Substitutions in a minibinder against a Burkholderiaceae Toprim domain-containing protein

Target sequence: MLSDIDRARAALFHLDAGCDRAEWIRIGMAAKAADLDVVDWIDWCASGANYGGERDARAVWRSFKPAGGIGAATLFRAAIDTGWSETSAARRPSPAPVRQREPEPEARTTLDPRWLAYWNSLGEVRDVGRAYLQARQCAIPPTDGDLRFDPAARHPAGYVGPCLVALVTDVASRKPISLHRTWINADGTKADVAPPRLLLGGHRKAGGAIRLWPDEALTQGLAIAEGIETALSLARVFQPAWALIDAGNLAKFPVLAGVESLLIGEDHDEAGARAAKACAIAWSSEDREARVAKSPVAGDDANDYLRRAA

Starting binder sequence: MLFDPALGIIVLPVVDPGSDTMTAFLFLKEDTPEVREAAEELVEYVRREFPEYDVPPEVGRLRQ

Folding the sequences together gives this model.
């Protein structure tokens, strides 16, 4: 029988560290709540293709605070959902001893040509993909933007089903660098797979954006947010809109020539609020209008979060 | 952001860090008597419960 720490470590290392940022953070908060060491966290992060380095991983770990609903059970549930078994974990030795550092494969700086061909084969958002967005109070982006639809995409956990596929491009060069995928159930509800959203392993995301509206739609204004759904909710009131993947990209979002007005959608968490403020300050320092839209409480009616904001 | 999906109303609270101003913008899908009445009730609620936010009289249009 493994100790509680040994069980938690085994569960953590069963999970794919190449998951999207929100899931990566959730797993990290759960790992911290399970009393795992920062070294376990760093080693796990380093196993993922989108690893941003030890300094970044330590800073993020330091920022984790107790949050309602995220605990040690969250970690075990996530691992079990991907096929982990405590019986199988009990047969394995404790986490491997410190290995000699092997050269880590460097993340690709451009999108793998096979993934680009896949992207090129996809059509516009339709069917349950539209229904999914509409149910979440999202605008439907234009068909020439960087969000498309695969009616039968394969998830690593074995699910095959509808998927919103977004192209990630470099903000400066506009070159393709990655894909972001969101799986949906056949009935248009959020998929039960974990994680339901994935960025490609082995690909850069730093300095990337999802141009939900193409560059040609940028006139004098732009709305940005970390997540696709947050950006598309904001697009209900301010278009064009882009998703920037994570708080780091949002915080470092460069001042764009010709864009005079920026609306920044703030995520719920402290990192998101800090990133939105940093971005707004940087744009204001260049004499641009930069305003922060307060993040809504997830999924509810018009009344709730204004009361909190007071 | 506050959503009333049944009536198509959004209230967007916005902060301008440069000027330290707080504004709550109102957006409507359609300008019908039913929606306008509900929006006026919501504006009164916002002014009462969140007096730090300015609620301009201008109303925006929701986009698709």
């Amino acid at each position: 029988m493994l100790s509680d720490i040994d069980r938690a470590r085994a569960a953590l290392f069963h999970l794919d560290a190449g998951c999207d940022r929100a899931e990566w953070i959730r797993i990290g908060m759960a790992a911290k709540a399970a009393d795992l060491d920062v070294v376990d966290w760093i080693d796990w992060c380093a196993s993922g293709a989108n690893y941003g380095g030890e300094r970044d991983a330590r800073a993020v770990w330091r920022s984790f605070k107790p949050a309602g609903g995220i605990g040690a059970a969250t970690l075990f549930r996530a691992a079990i959902d991907t096929g982990w078994s405590e019986t199988s974990a009990a047969r394995r030795p404790s986490p491997a001893p410190v290995r000699q550092r092997e050269p880590e494969p460097e993340a690709r700086t451009t999108l793998d040509p096979r993934w680009l061909a896949y992207w090129n084969s996809l059509g516009e958002v339709r069917d349950v993909g539209r229904a999914y967005l509409q149910a979440r109070q999202c605008a439907i982006p234009p068909t020439d933007g960087d969000l498309r639809f695969d009616p039968a995409a394969r998830h690593p956990a074995g699910y095959v089903g509808p998927c919103l596929v977004a192209l990630v491009t470099d903000v400066a060069s506009r070159k393709p660098i990655s894909l972001h995928r969101t799986w949906i159930n056949a009935d248009g509800t959020k998929a039960d797979v974990a994680p339901p959203r994935l960025l490609l392993g082995g690909h850069r995301k730093a300095g990337g954006a999802i141009r939900l509206w193409p560059d040609e739609a940028l006139t004098q204004g732009l709305a940005i947010a970390e997540g696709i759904e947050t950006a598309l909710s904001l697009a209900r009131v301010f278009q064009p809109a882009w998703a920037l993947i994570d708080a780091g990209n949002l915080a470092k979002f460069p001042v764009l020539a010709g864009v005079e007005s920026l609306l920044i959608g703030e995520d719920h968490d402290e990192a998101g609020a800090r990133a939105a403020k940093a971005c707004a300050i940087a744009w204001s320092s260049e004499d641009r209008e930069a305003r922060v839209a307060k993040s809504p409480v997830a999924g509810d009616d018009a009344n709730d979060y204004l009361r909190r904001a007071a | 952001m506050l959503f009333d999906p049944a009536l198509g109303i959004i209230v967007l609270p916005v902060v301008d860090p440069g000027s330290d101003t707080m504004t709550a913008f109102l957006f409507l899908k359609e300008d019908t008597p039913e929606v306008r009445e509900a929006a006026e009730e919501l504006v009164e609620y916002v002014r009462r419960e969140f007096p730090e936010y300015d609620v301009p009289p201008e109303v925006g249009r929701l986009r698709q």

The site on the Toprim domain-containing protein is a strand flanked by helices. In the starting design, the binder's second strand pairs with it through backbone hydrogen bonds to target V292 and K294. The binder's N-terminus and helix lie against target L306 and its neighbours, while its C-terminal loop reaches target R236. Throughout, positions 1 to 64 denote the binder and higher numbers the target.

All structures and binding effects are predictions, not measurements, and may be mistaken. Each candidate is built on and compared with the reference, the best design so far, which is initially the starting design.

Candidate 1. E to I at position 52 with R to F at position 63 is computed to be negative for binding. F63 keeps the arginine's packing against R236 and Q239 and adds V237, but the backbone hydrogen bonding to R236 disappears, as does the contact of L62 with that residue. Position 52 has no stable contact in either form. The added nonpolar contact may not offset a less well seated loop.

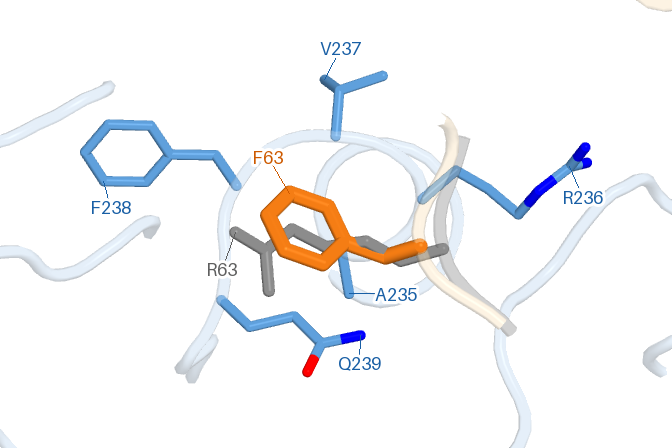
R to F at position 63 near target R236, V237 and Q239, with the old side chain gray, the new one orange and target residues blue. Each close-up shows one of several predicted models, with close polar atoms joined by dashes; the description keeps to bonds found in a majority of the models.

Candidate 2. With V to Q at position 15 and E to W at position 52, affinity in silico declines relative to the reference. Q15 retains the backbone pairing with V292 and adds a hydrogen bond to K294, W52 stays off the target, and the pose shifts. The contacts do not explain the decline.

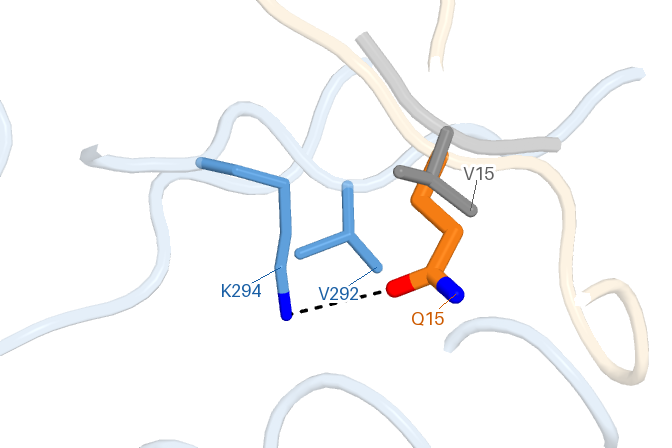
V to Q at position 15, with target V292 and K294.

Candidate 3. When D to R at position 16 and Y to F at position 45 are introduced, predicted binding is greatly weakened. In the reference, D16 rests against R291 and Y45 grazes N303 and R307. The candidate cannot be placed reliably, so repulsion between R16 and R291 is only a conjecture.

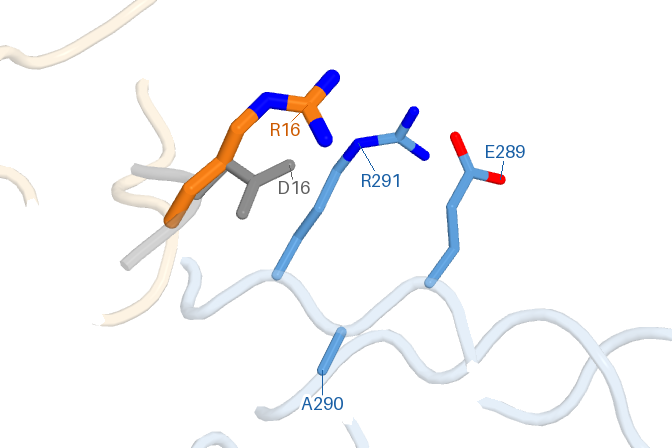
D to R at position 16, with target E289, A290 and R291.

Candidate 4. D to L at position 16 with E to K at position 52 is computed to be strongly negative for binding. Leucine removes a carboxylate beside R291, and lysine reverses a charge away from the interface. No dependable pose emerges to show which matters.

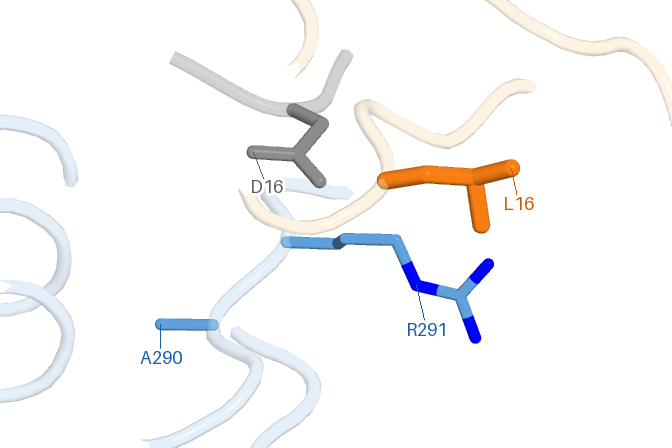
D to L at position 16, overlaid on the reference pose beside target A290 and R291.

Candidate 5. With L to F at position 2 and F to S at position 27, modelled affinity declines. L2 nestles among A302, N303, Y305 and L306, whereas F2 only brushes A302, and the small serine gives up most of the contact with V237. The binder shifts and R63 loses its hydrogen bonding to R236. Poorer nonpolar packing at either position is a plausible cause.

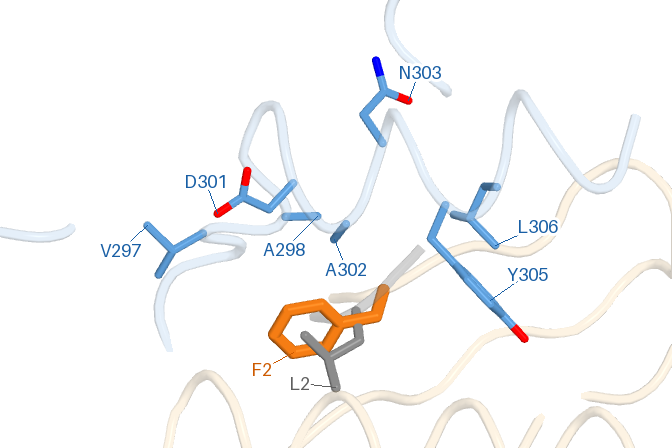
L to F at position 2, with target A302, N303, Y305 and L306.

Candidate 6. Introducing M to F at position 1 and R to G at position 63 weakens predicted binding. F1 lies against S233, L234 and V237, without the methionine's backbone hydrogen bonds to K294 and Y305. G63 keeps its backbone pairing with R236 but has no side chain to rest on R236 and Q239, a loss that may contribute.

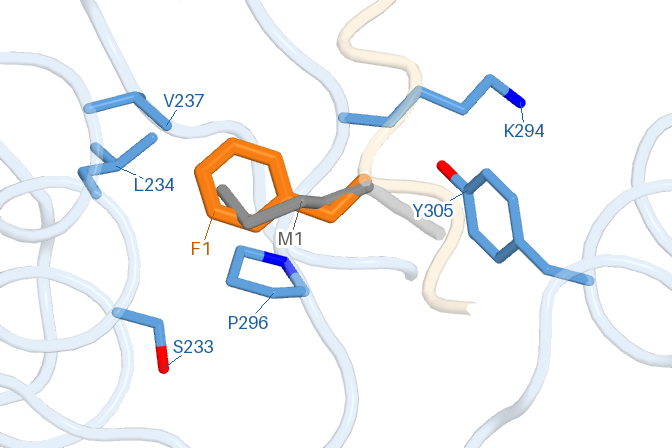
M to F at position 1, with target S233, L234, V237, K294 and Y305.

Candidate 7. F to M at position 3 with V to T at position 11 is computed to be strongly negative for binding. F3 contacts Q137 in the reference, while V11 has no stable target contact. The candidate's pose is uncertain. A polar threonine might unsettle the binder's own sheet, but this cannot be separated from the loss of the ring.

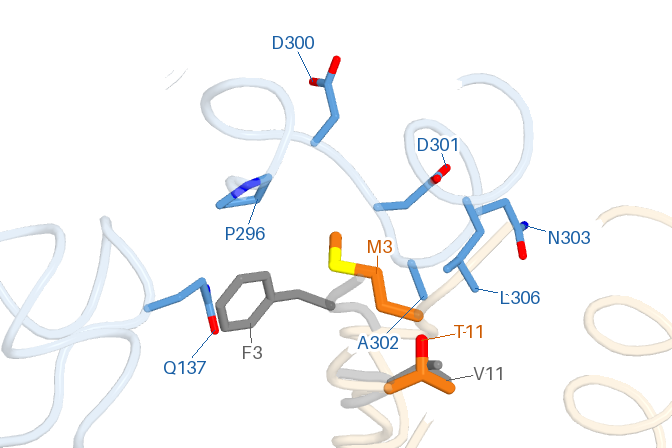
F to M at position 3 and V to T at position 11, overlaid on the reference pose near target Q137, P296, A302 and L306.

Candidate 8. With F to Y at position 3 and V to I at position 46, affinity in silico is on par with the reference, which is retained. Y3 loses the contact with Q137, while I46 meets L306 as valine does. Elsewhere, I10 leaves V237 and P13 and V14 gain packing, so small gains and losses may cancel.

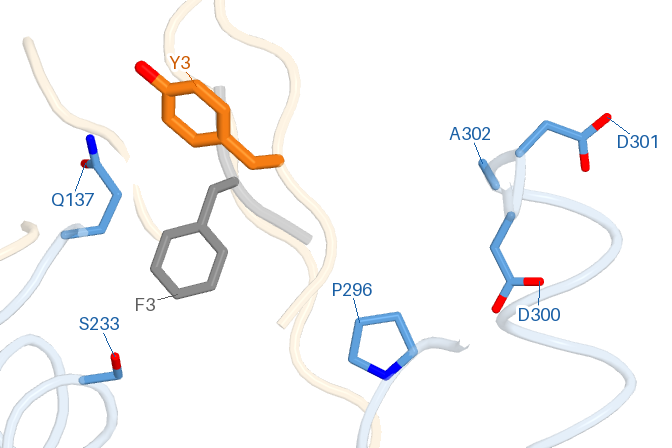
F to Y at position 3, with target Q137, P296 and A302.

Candidate 9. When V to M at position 14 and Y to W at position 45 are introduced, predicted binding is weakened. V14 sits against R291 in the paired strand, and Y45 lies at the margin of the interface. Both replacements are larger and could crowd their surroundings, although no reliable pose confirms this.

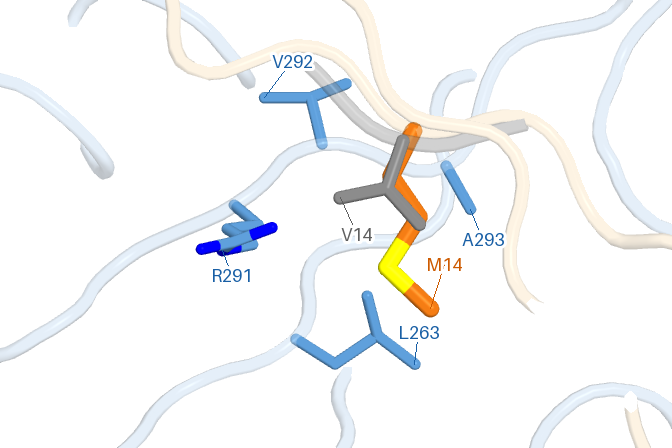
V to M at position 14, with target L263, R291, V292 and A293.

Candidate 10. M to Y at position 1 with V to R at position 14 is computed to be strongly negative for binding. A rigid ring replaces the flexible side chain among L234, P296 and Y305, and a positive charge replaces the valine beside R291. Crowding and repulsion are both possible, but the candidate's contacts cannot be assigned.

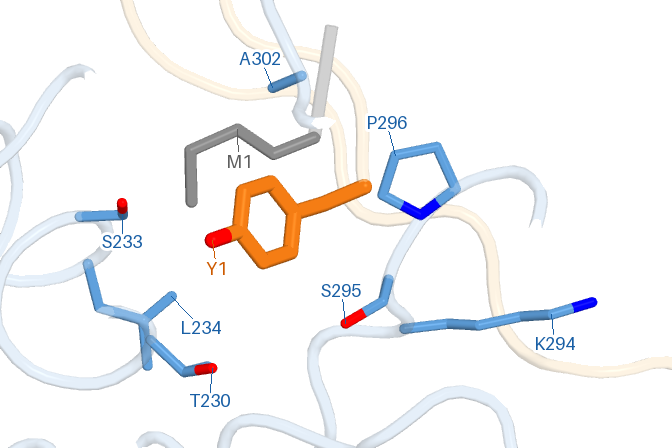
M to Y at position 1, with target L234, K294 and P296.

Candidate 11. With P to V at position 17 and E to Q at position 49, modelled affinity improves, and this candidate becomes the reference. V17 keeps the contact with A280, adds I281 and forms a backbone hydrogen bond with A290. Unlike proline, valine has a backbone NH to donate, so it probably helps by extending the strand pairing. Q49, like the glutamate, makes no stable contact, though its contribution is not excluded. D16 now lies near the like-charged E289.

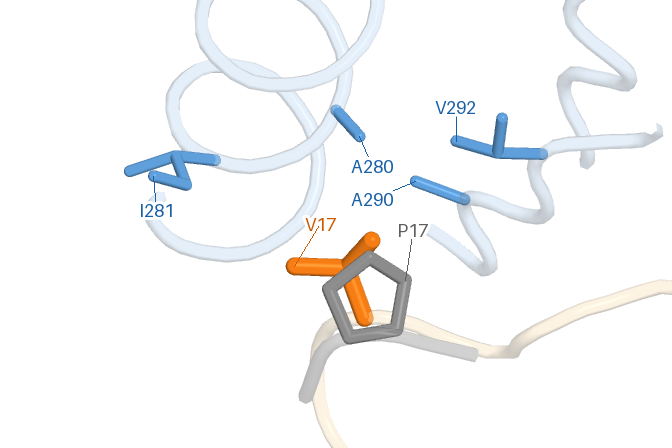
P to V at position 17, with target A280, I281 and A290.

Candidate 12. Introducing M to N at position 1 and F to L at position 27 leaves predicted binding essentially unchanged, and neither is kept. N1 loses the contact with L234, and L27 only skims R236 and V237. In the shifted pose, R63 loses its backbone pairing with R236, perhaps offset by a new hydrogen bond from the V11 backbone to Y305.

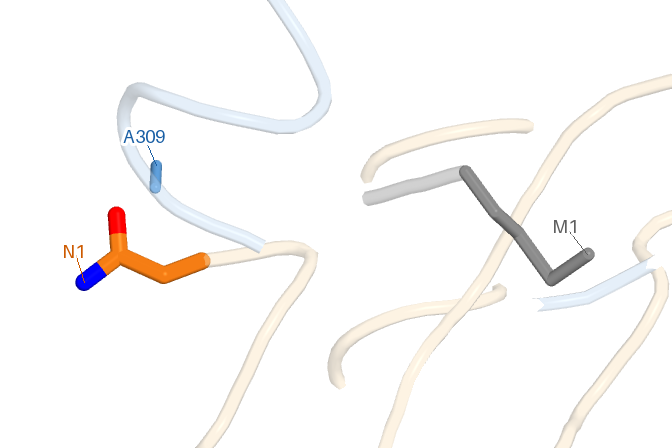
M to N at position 1 near target A309, with the earlier binder overlaid on the new pose.

Candidate 13. Y to A at position 45 with R to L at position 63 is computed to be strongly positive for binding, and both are carried forward in the new reference. A45 sits against Y305, whereas the tyrosine has no stable contact. L63 preserves the backbone pairing with R236 and extends its packing from R236 and Q239 to V237 and F238. Alanine may let the helix approach the target, and leucine plausibly suits the nonpolar patch, but neither effect is isolated.

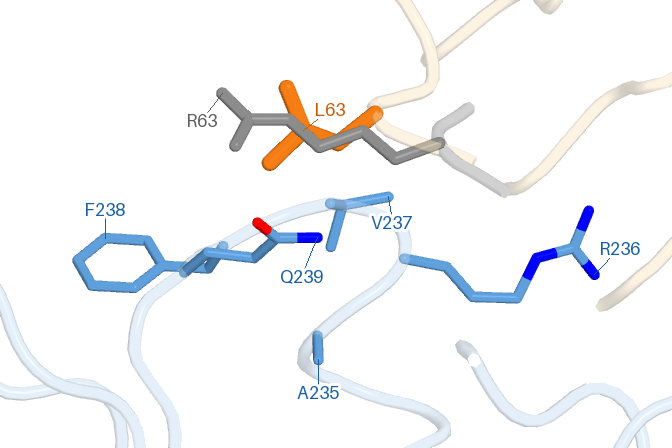
R to L at position 63, with target R236, V237, F238 and Q239.

Candidate 14. With D to R at position 16 and D to K at position 54, affinity in silico declines sharply. D16 lies by E289 and R291, but R16 engages neither, and position 54 remains out of contact. The pose shifts, detaching F3 and D4 from A302 and P5 from Q137. Either charge reversal, or the combination, could be responsible.

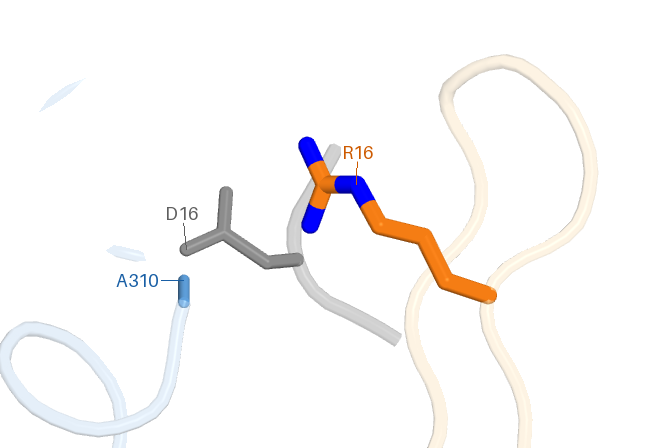
D to R at position 16 with target A310, the earlier binder overlaid on the new pose.

Candidate 15. When D to R at position 16 and E to K at position 30 are introduced, predicted binding is essentially unchanged, and the reference stands. R16 touches R291 and replaces the like-charge pairing at E289 with a salt bridge, while position 30 stays off the target. Loss of the F3 backbone bond to A302 may cancel that gain. Comparison with candidates 3 and 14 suggests that the outcome with R16 depends on the accompanying substitution.

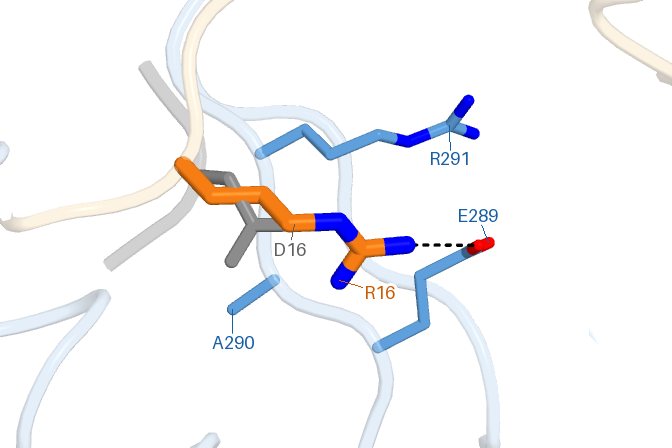
D to R at position 16 near target E289 and R291, with the earlier binder overlaid on the new pose.

Candidate 16. V to T at position 15 with E to K at position 30 is computed to be flat for binding and is not adopted. Threonine, β-branched like valine, maintains the pairing with V292 and touches K294, while K30 makes no lasting contact. As the pose shifts, D4 gains a salt bridge with R308 and both F3 and D4 release A302, apparently an even trade.

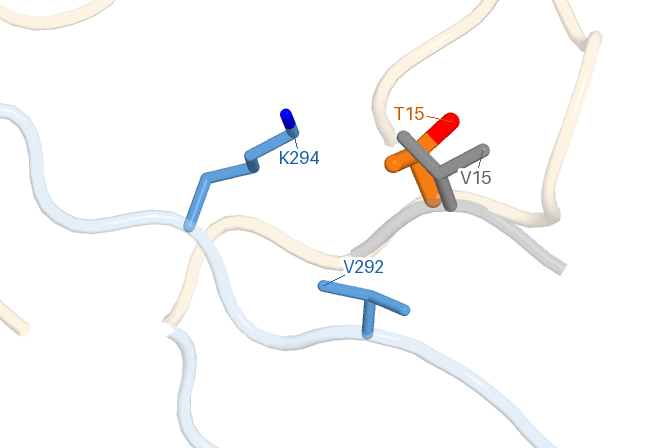
V to T at position 15, with target V292 and K294.

Candidate 17. With E to K at position 41 and Q to F at position 49, modelled affinity declines. K41 loses a marginal contact with L306. Q49 rests on Y305 in this reference, whereas F49 only grazes A309. Contacts from positions 3 to 5 with A302 and Q137 are also lost, suggesting that changes in the helix disturb the seating of the first strand.

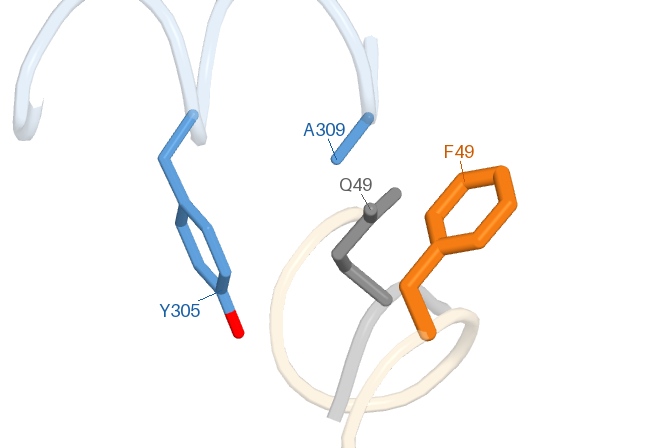
Q to F at position 49, with target Y305 and A309.

The best design is candidate 13, which is predicted to bind far better than the starting design. It carries P to V at position 17, Y to A at position 45, E to Q at position 49 and R to L at position 63.

Final binder sequence: MLFDPALGIIVLPVVDVGSDTMTAFLFLKEDTPEVREAAEELVEAVRRQFPEYDVPPEVGRLLQ

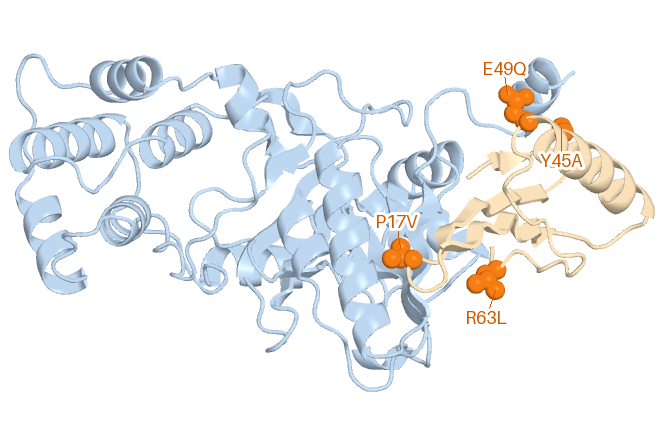
The final complex, with the target pale blue, the binder pale orange and side chains that differ from the start as orange spheres.

Because substitutions come in pairs, preferences at single positions are inferences. The predictions favor a binder strand paired with target A290 to V292, with valine at position 14, a β-branched residue at 15, and a nonpolar residue with a free backbone NH at 17 to reach A280 and I281. On one flank they favor a small residue at position 45, with L42, V46, Q49 and F50 gathered around target Y305 and L2 and F3 alongside. On the other they favor an aliphatic side chain at position 63 across target R236 to Q239, supported by I10 and F27 on V237.

The predictions disfavor candidates with aromatic residues at positions 1, 2, 49 or 63, F or W at 45, longer side chains at 14 or 15, serine at 27 or glycine at 63. No candidate replacing D16 improves predicted binding, even with a new salt bridge, so an added contact is best weighed against what the rest of the interface loses.